# Designing a minibinder for holo-[acyl-carrier-protein] synthase

Target, holo-[acyl-carrier-protein] synthase from Gammaproteobacteria: MIVGIGSDLVHISRIEAVLERQGEAFAKRILRSEEFETFCQKNNPRQRAAFLAKRFAAKEALSKALKTGIGKVSWQHILVSNTASGAPEMTLSDEALKVFSTLGAKNIHLSLSDEQDMALAFVVLSA

Starting minibinder: SNGLTDEEEAELLEQVKELRPLLYQAIEELSKGKGAIPADDVARVISMNGMTDLLIMFPGYQAEIGDDDKLYSYDDIDELMAVFLKTIKELKNR

Predicted structure:
Amino acid sequence: MIVGIGSDLVHISRIEAVLERQGEAFAKRILRSEEFETFCQKNNPRQRAAFLAKRFAAKEALSKALKTGIGKVSWQHILVSNTASGAPEMTLSDEALKVFSTLGAKNIHLSLSDEQDMALAFVVLSA
Amino acid sequence: SNGLTDEEEAELLEQVKELRPLLYQAIEELSKGKGAIPADDVARVISMNGMTDLLIMFPGYQAEIGDDDKLYSYDDIDELMAVFLKTIKELKNR
């Protein structure tokens, strides 16, 4: 049973512009330290912006699926990682986990895509 | 390219126009008579209305999430709208 759904589209160039203006502080607000390590390993600014855009979109989409938006549910409560096969997955903590549990959700289904200047995330929460 | 098209600019300007009354209404509903709301509530309104570019531009989102002592009054919302308009102009001129 689906208990929540959310999606988000992000212009990679918009993320890149904020990174140029504000540097790593912006990335650190969105990314958990584990994700930031991967961000720093990207070879060039465009690849870093694309990585961050996908994490931004994923966390926004998750917050919409929780029906809260970002606020009390923080960027730092949401970790995006990869399985051994390379598929993206999400791990929740703190307020995000509390809301997830209160909704009766058991599973998070995440799909990430990017093409040209757009990053897309799609999140389904199932019981 | 990296600059905004005329169409993208128009869409963002319309979002700023629509957002202002939504944030005023959020103050009315959530502030409990204090006349101000924290950055968390401002960000939630922007996020739940699908205004992702404005959320990225929101200075409080970048600095003030989780700070319940930093509040946005009606005047702070008006200043935020001006910040958005300035940022949109900068992106258009790139």
């Amino acid at each position: 049973m689906i208990v929540g759904i959310g999606s988000d589209l992000v212009h990679i160039s918009r993320i890149e512009a904020v990174l140029e203006r504000q540097g790593e502080a912006f990335a650190k607000r969105i990314l958990r330290s584990e994700e930031f390590e991967t961000f720093c390993q990207k070879n060039n600014p465009r690849q870093r912006a694309a990585f961050l855009a996908k994490r931004f979109a994923a966390k926004e989409a998750l917050s919409k699926a929780l029906k809260t938006g970002i606020g009390k549910v923080s960027w730092q409560h949401i970790l995006v990682s990869n399985t051994a096969s390379g598929a993206p997955e999400m791990t929740l903590s703190d307020e995000a986990l509390k809301v997830f549990s209160t909704l009766g959700a058991k599973n998070i289904h995440l799909s990430l895509s990017d093409e040209q200047d757009m990053a897309l995330a799609f999140v389904v929460l199932s019981a | 390219s990296n600059g905004l098209t005329d169409e993208e600019e128009a869409e963002l300007l319309e979002q700023v126009k629509e957002l202002r009354p939504l944030l005023y209404q959020a103050i009315e509903e959530l502030s409990k008579g204090k006349g101000a709301i924290p950055a968390d509530d401002v960000a939630r309104v922007i996020s739940m209305n699908g205004m992702t570019d404005l959320l990225i531009m929101f200075p409080g989102y970048q600095a003030e999430i989780g700070d319940d002592d930093k509040l946005y009054s009606y005047d702070d919302i008006d200043e935020l709208m001006a910040v958005f308009l300035k940022t949109i102009k900068e992106l258009k001129n790139r």

All structures and outcomes here come from computation, and none from experiment.

## The end of binder helix 3

Problem: What does the swap A63T, in binder helix 3, do to the starting design?

Solution: Predicted binding hardly changes, so the starting sequence remains the working design. Threonine, like alanine, only grazes the target's R29, and its hydroxyl finds no partner.

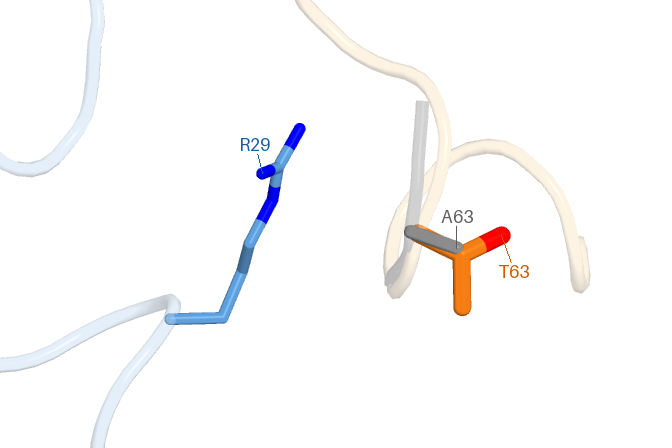
A63T beside the target's R29, with the old side chain gray, the new one orange and target residues blue. These views use one predicted model apiece and draw its polar contacts as dashes; the description keeps to bonds found in a majority of the models.

Problem: How does A63V fare at the same position?

Solution: It is predicted to stabilize the complex and becomes the working design. Valine brushes the target's A25 as well as R29, while binder I65 settles against the target's R29 and Q76. Valine's own contacts are light, so the benefit may be partly indirect.

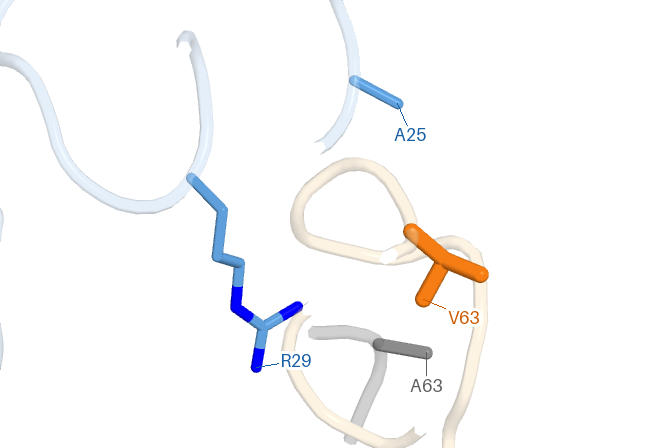
A63V with the target's A25 and R29.

Problem: What follows from G60L, one turn earlier in helix 3?

Solution: This is a far better predicted binder, and the swap is kept. Glycine scarcely reached the target's R29, whereas leucine nestles among V18, R21, Q22 and F26, probably burying hydrophobic surface that glycine left uncovered. Other contacts shift too. Binder L4 gains the target's R14, and P59 gains F26 and I30, while binder I56 leaves R14, and Y61 leaves R29 and I70.

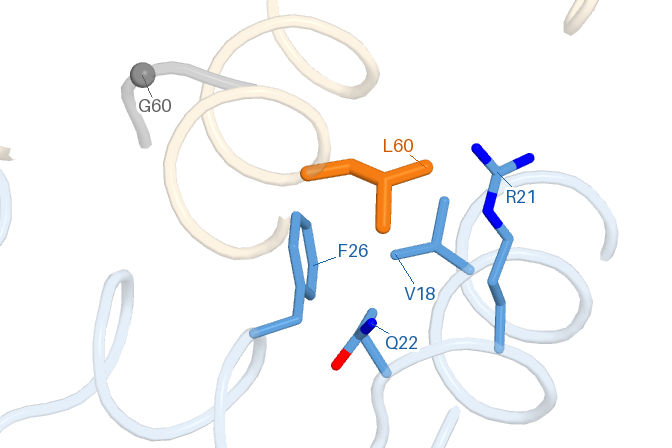
G60L among the target's V18, R21, Q22 and F26, with the old binder laid onto the new pose.

## Helix 2 and the wider interface

Problem: What is the effect of S47F in binder helix 2?

Solution: The swap is predicted to destabilize the complex severely and is dropped. Serine lies against the target's loop at G69 and I70, hydrogen bonding to the I70 backbone. The variant cannot be placed reliably on the target. Phenylalanine lacks the hydroxyl and is probably too bulky here.

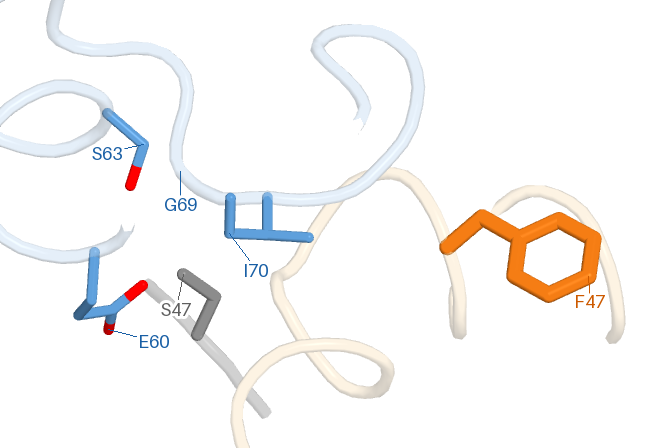
S47F near the target's E60, S63, G69 and I70, with the variant laid onto the earlier design's pose.

Problem: What happens with R94H at the binder's C-terminus?

Solution: Predicted binding stays about level, and R94 is retained. Arginine rests on the target's A17 and forms a salt bridge with E20. Histidine makes only a hydrogen bond to E20, which suggests that the charge pair is not essential.

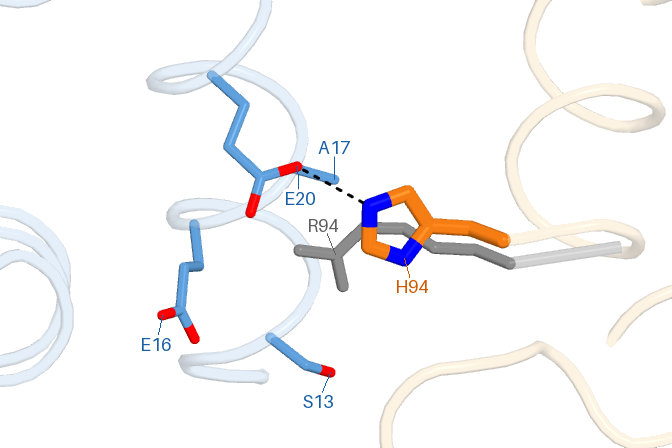
R94H with the target's S13, E16, A17 and E20.

Problem: How do L55F in helix 3 and D68W in the following loop fare together?

Solution: They give a much poorer predicted binder, and neither is kept. Binder L55 sits against the target's F56, E60 and W75, and binder D68 forms a salt bridge with R29. No dependable arrangement emerges for the variant. Crowding at position 55 or the lost charge at 68 could be responsible, but this trial cannot separate them.

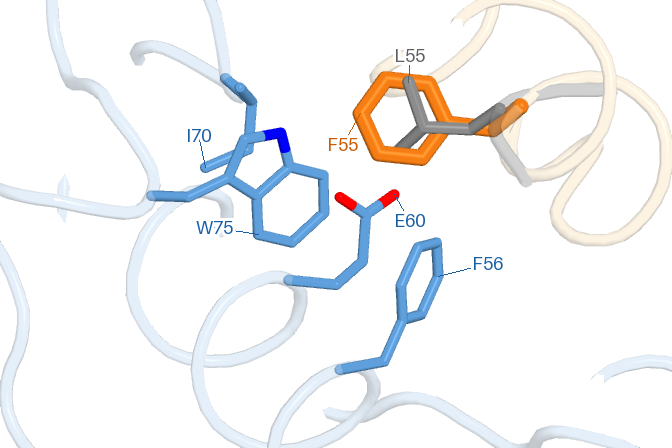
L55F near the target's F56, E60, I70 and W75.

Problem: What does E8L do in binder helix 1?

Solution: It is predicted to destabilize the complex, so E8 stays. Glutamate forms a salt bridge with the target's R14, which leucine merely skims. The lost charge pairing is the likely cost.

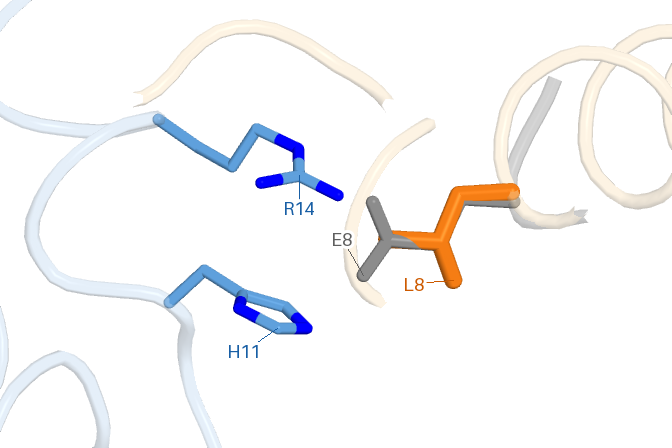
E8L with the target's H11 and R14.

## The faces of helices 2 and 3

Problem: What comes of the charge reversal E64K in helix 3?

Solution: Predicted binding falls sharply, and the swap is discarded. Glutamate pairs with the target's R21 and leans on Q22. Lysine holds no lasting contact, and binder P59 also loses the target's I30. A positive charge near R21 is plausibly repelled.

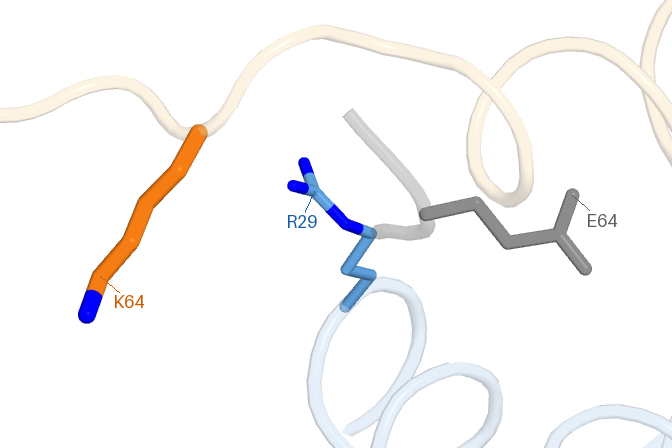
E64K and the target's R29, with the old binder laid onto the new pose.

Problem: How does the design respond to S47T in helix 2 with L55I in helix 3?

Solution: The pair is predicted to destabilize the complex strongly and is set aside. Threonine touches the target's K64 and G69 but loses serine's hydrogen bond to the I70 backbone. Isoleucine keeps the target's F56 but loses E60 and W75. Both new residues branch close to the backbone, which may fit poorly, though either could carry the penalty.

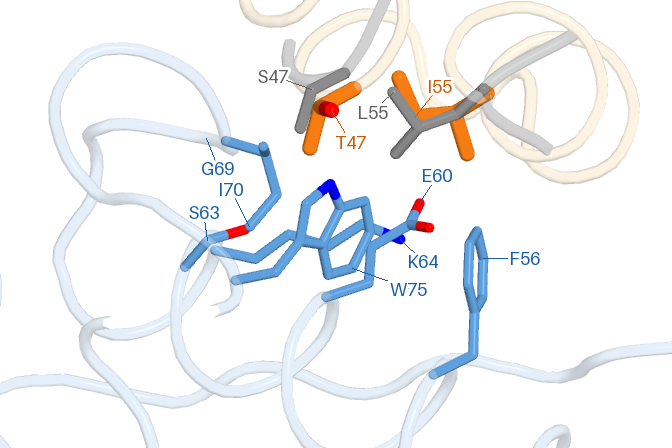
S47T and L55I with the target's F56, E60, S63, K64, G69, I70 and W75.

Problem: What results from Q62A in helix 3 with E90D in helix 4?

Solution: The variant is a far poorer predicted binder, so the working design stands. Alanine gives up most of glutamine's contact with the target's R29, while aspartate preserves the salt bridge to R21. Binder L60 also slips off the target's R21 and F26. That disturbance may matter, but it cannot be assigned to either swap.

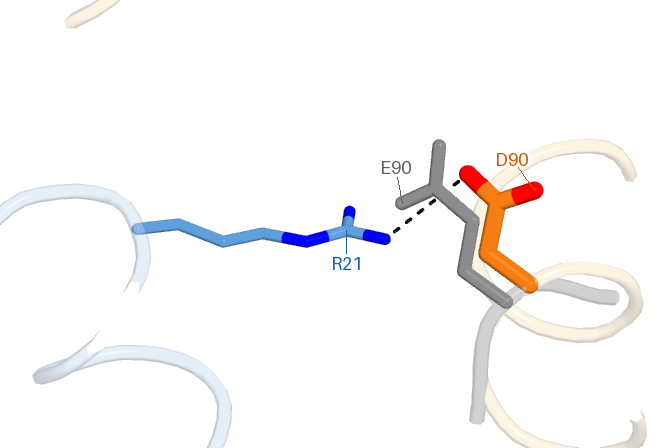
E90D beside the target's R21.

Problem: What does E64T do in helix 3?

Solution: It is roughly neutral for predicted binding, and E64 remains. Threonine loses the salt bridge to the target's R21 and only brushes Q22. The bridge therefore seems dispensable, and the lysine result more likely reflects an unwelcome positive charge.

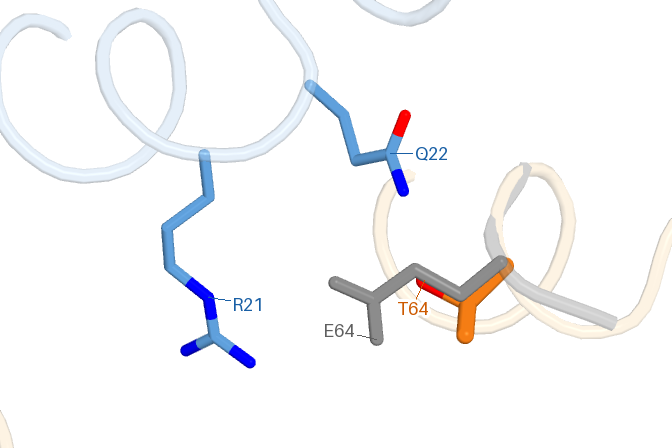
E64T with the target's R21 and Q22.

Problem: What is the outcome of P59A, within helix 3?

Solution: The swap yields a better predicted binder and joins the working design. Proline touched the target's F26 and I30, and alanine keeps only F26. Elsewhere, binder T52 gains contact with the target's D8, and V63 with R29. Alanine restores a backbone NH and suits helices, so it may let this segment seat more comfortably.

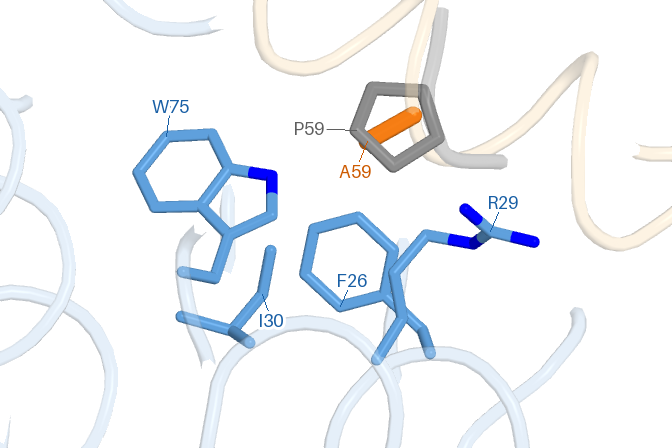
P59A with the target's F26, R29, I30 and W75.

Problem: How does V63N compare with the working design?

Solution: Predicted binding is much the same, so valine stays. Valine now rests against the target's Q22, A25 and R29. Asparagine hydrogen bonds to Q22, R29 and the A25 backbone, but binder L60 loses contact with the target's F26. The gains and losses may cancel, especially as polar groups must shed water to pair.

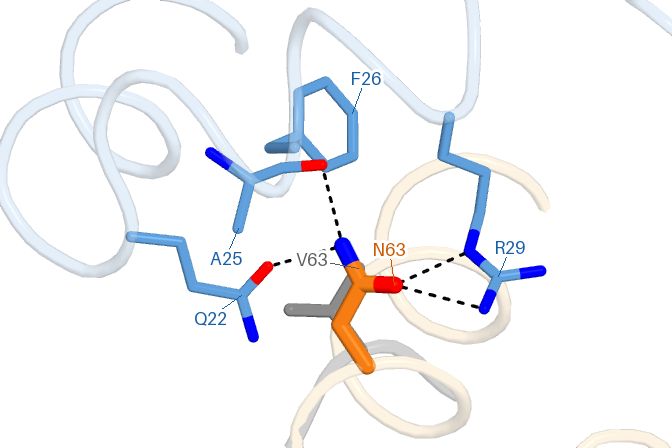
V63N with the target's Q22, A25, F26 and R29.

Problem: What do S47H in helix 2 and R94Y at the C-terminus do together?

Solution: A large predicted destabilization follows, and both are dropped. Histidine keeps serine's hydrogen bond to the target's E60 but loses the one to the I70 backbone, and binder M48 comes away from the target's K67, T68 and G69. Tyrosine still contacts the target's A17 and E20, with a hydrogen bond replacing the salt bridge. Earlier single swaps make position 47 the likelier cause, without proving it.

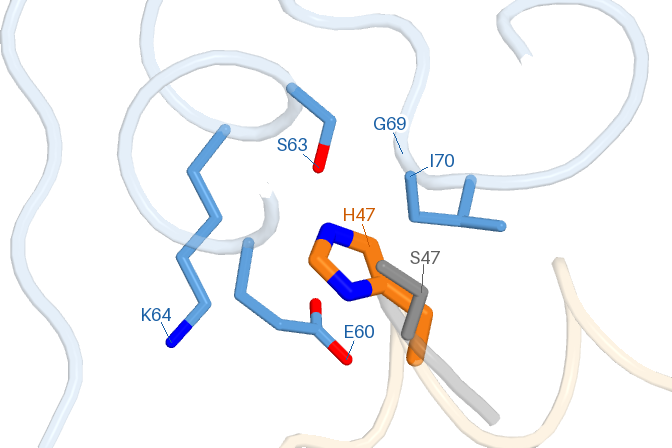
S47H with the target's E60, S63, K64, G69 and I70.

## Along helix 3 and at the N-terminus

Problem: How do L55Q and V63T, both in helix 3, fare?

Solution: Together they are predicted to stabilize the complex, and both are carried forward. Glutamine keeps leucine's contacts with the target's F56 and W75 and adds a hydrogen bond to E60. Threonine stays against the target's Q22 and A25 and hydrogen bonds to R29, as does the backbone of binder Q62. Each swap seems to add a polar bond while preserving most packing, but neither can take the credit alone.

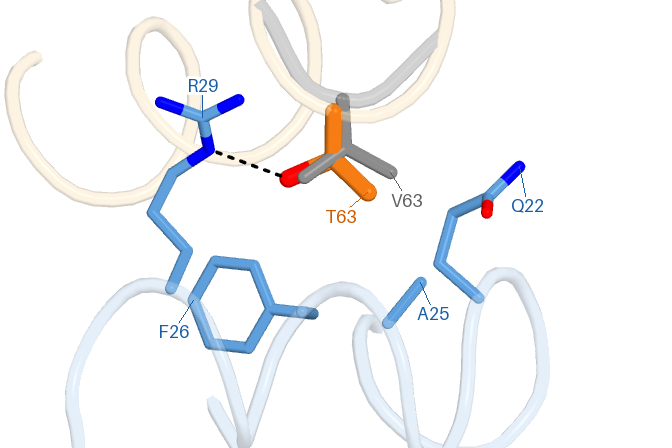
V63T with the target's Q22, A25, F26 and R29.

Problem: What happens with L4S in the N-terminal loop and E64D in helix 3?

Solution: The result is a poorer predicted binder, which is not kept. Serine loses leucine's contact with the target's R14, and binder E8 loses its salt bridge there too. Aspartate still pairs with the target's R21 and hydrogen bonds to Q22. This points toward the losses around R14, although neither swap is tested alone.

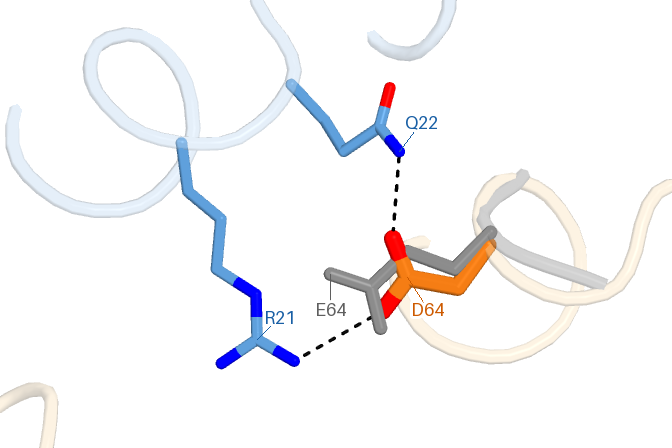
E64D with the target's R21 and Q22.

Problem: What does I56F do in binder helix 3?

Solution: It is predicted to destabilize the complex, so isoleucine stays. Isoleucine fits against the target's I15 and F56, and phenylalanine additionally reaches R14, V18 and F26. The contacts do not explain the decline, though the ring may strain the fit.

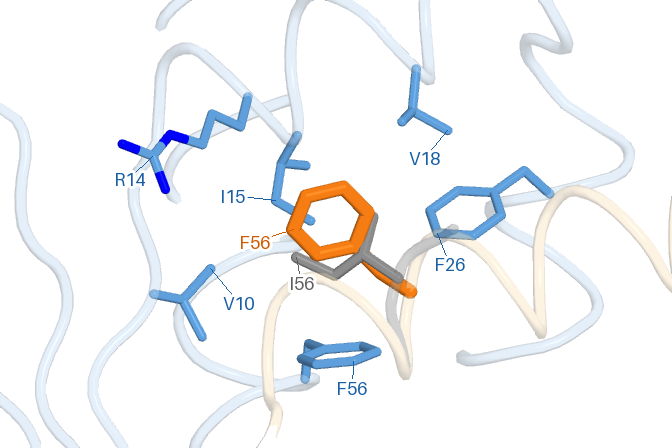
I56F among the target's V10, R14, I15, V18, F26 and F56.

## What this target wants

The best design carries L55Q, P59A, G60L and A63T, and is a far better predicted binder than the start.

Final sequence: SNGLTDEEEAELLEQVKELRPLLYQAIEELSKGKGAIPADDVARVISMNGMTDLQIMFALYQTEIGDDDKLYSYDDIDELMAVFLKTIKELKNR

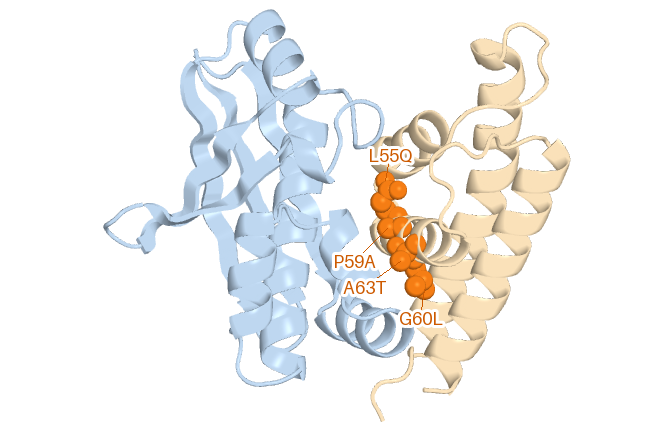
The final complex, with the target pale blue, the binder pale orange and the changed side chains as orange spheres.

The predictions favor a binder whose helix 3 carries much of the interface. Leucine at binder position 60, against the target's V18, R21, Q22 and F26, brings the largest gain. Nearby, alanine is preferred to proline at 59, and isoleucine to phenylalanine at 56. Glutamine at 55 and threonine at 63 are favored as a pair, combining packing with hydrogen bonds to the target's E60 and R29.

On helix 2, the predictions favor a small serine at 47, bonded to the target's E60 and I70 backbone, with M48 lying along the same target loop as I70. Every variant replacing that serine fares much worse, though only phenylalanine is tested alone.

Around the target's R14, they favor keeping the acidic binder residue E8 and probably the hydrophobic L4. Binder D53 also pairs with R14 but is never varied. The salt bridges from binder positions 64 and 94 appear more negotiable. The main things to avoid are lysine at 64, bulk at 47 or 56, and an uncharged hydrophobic residue in place of E8.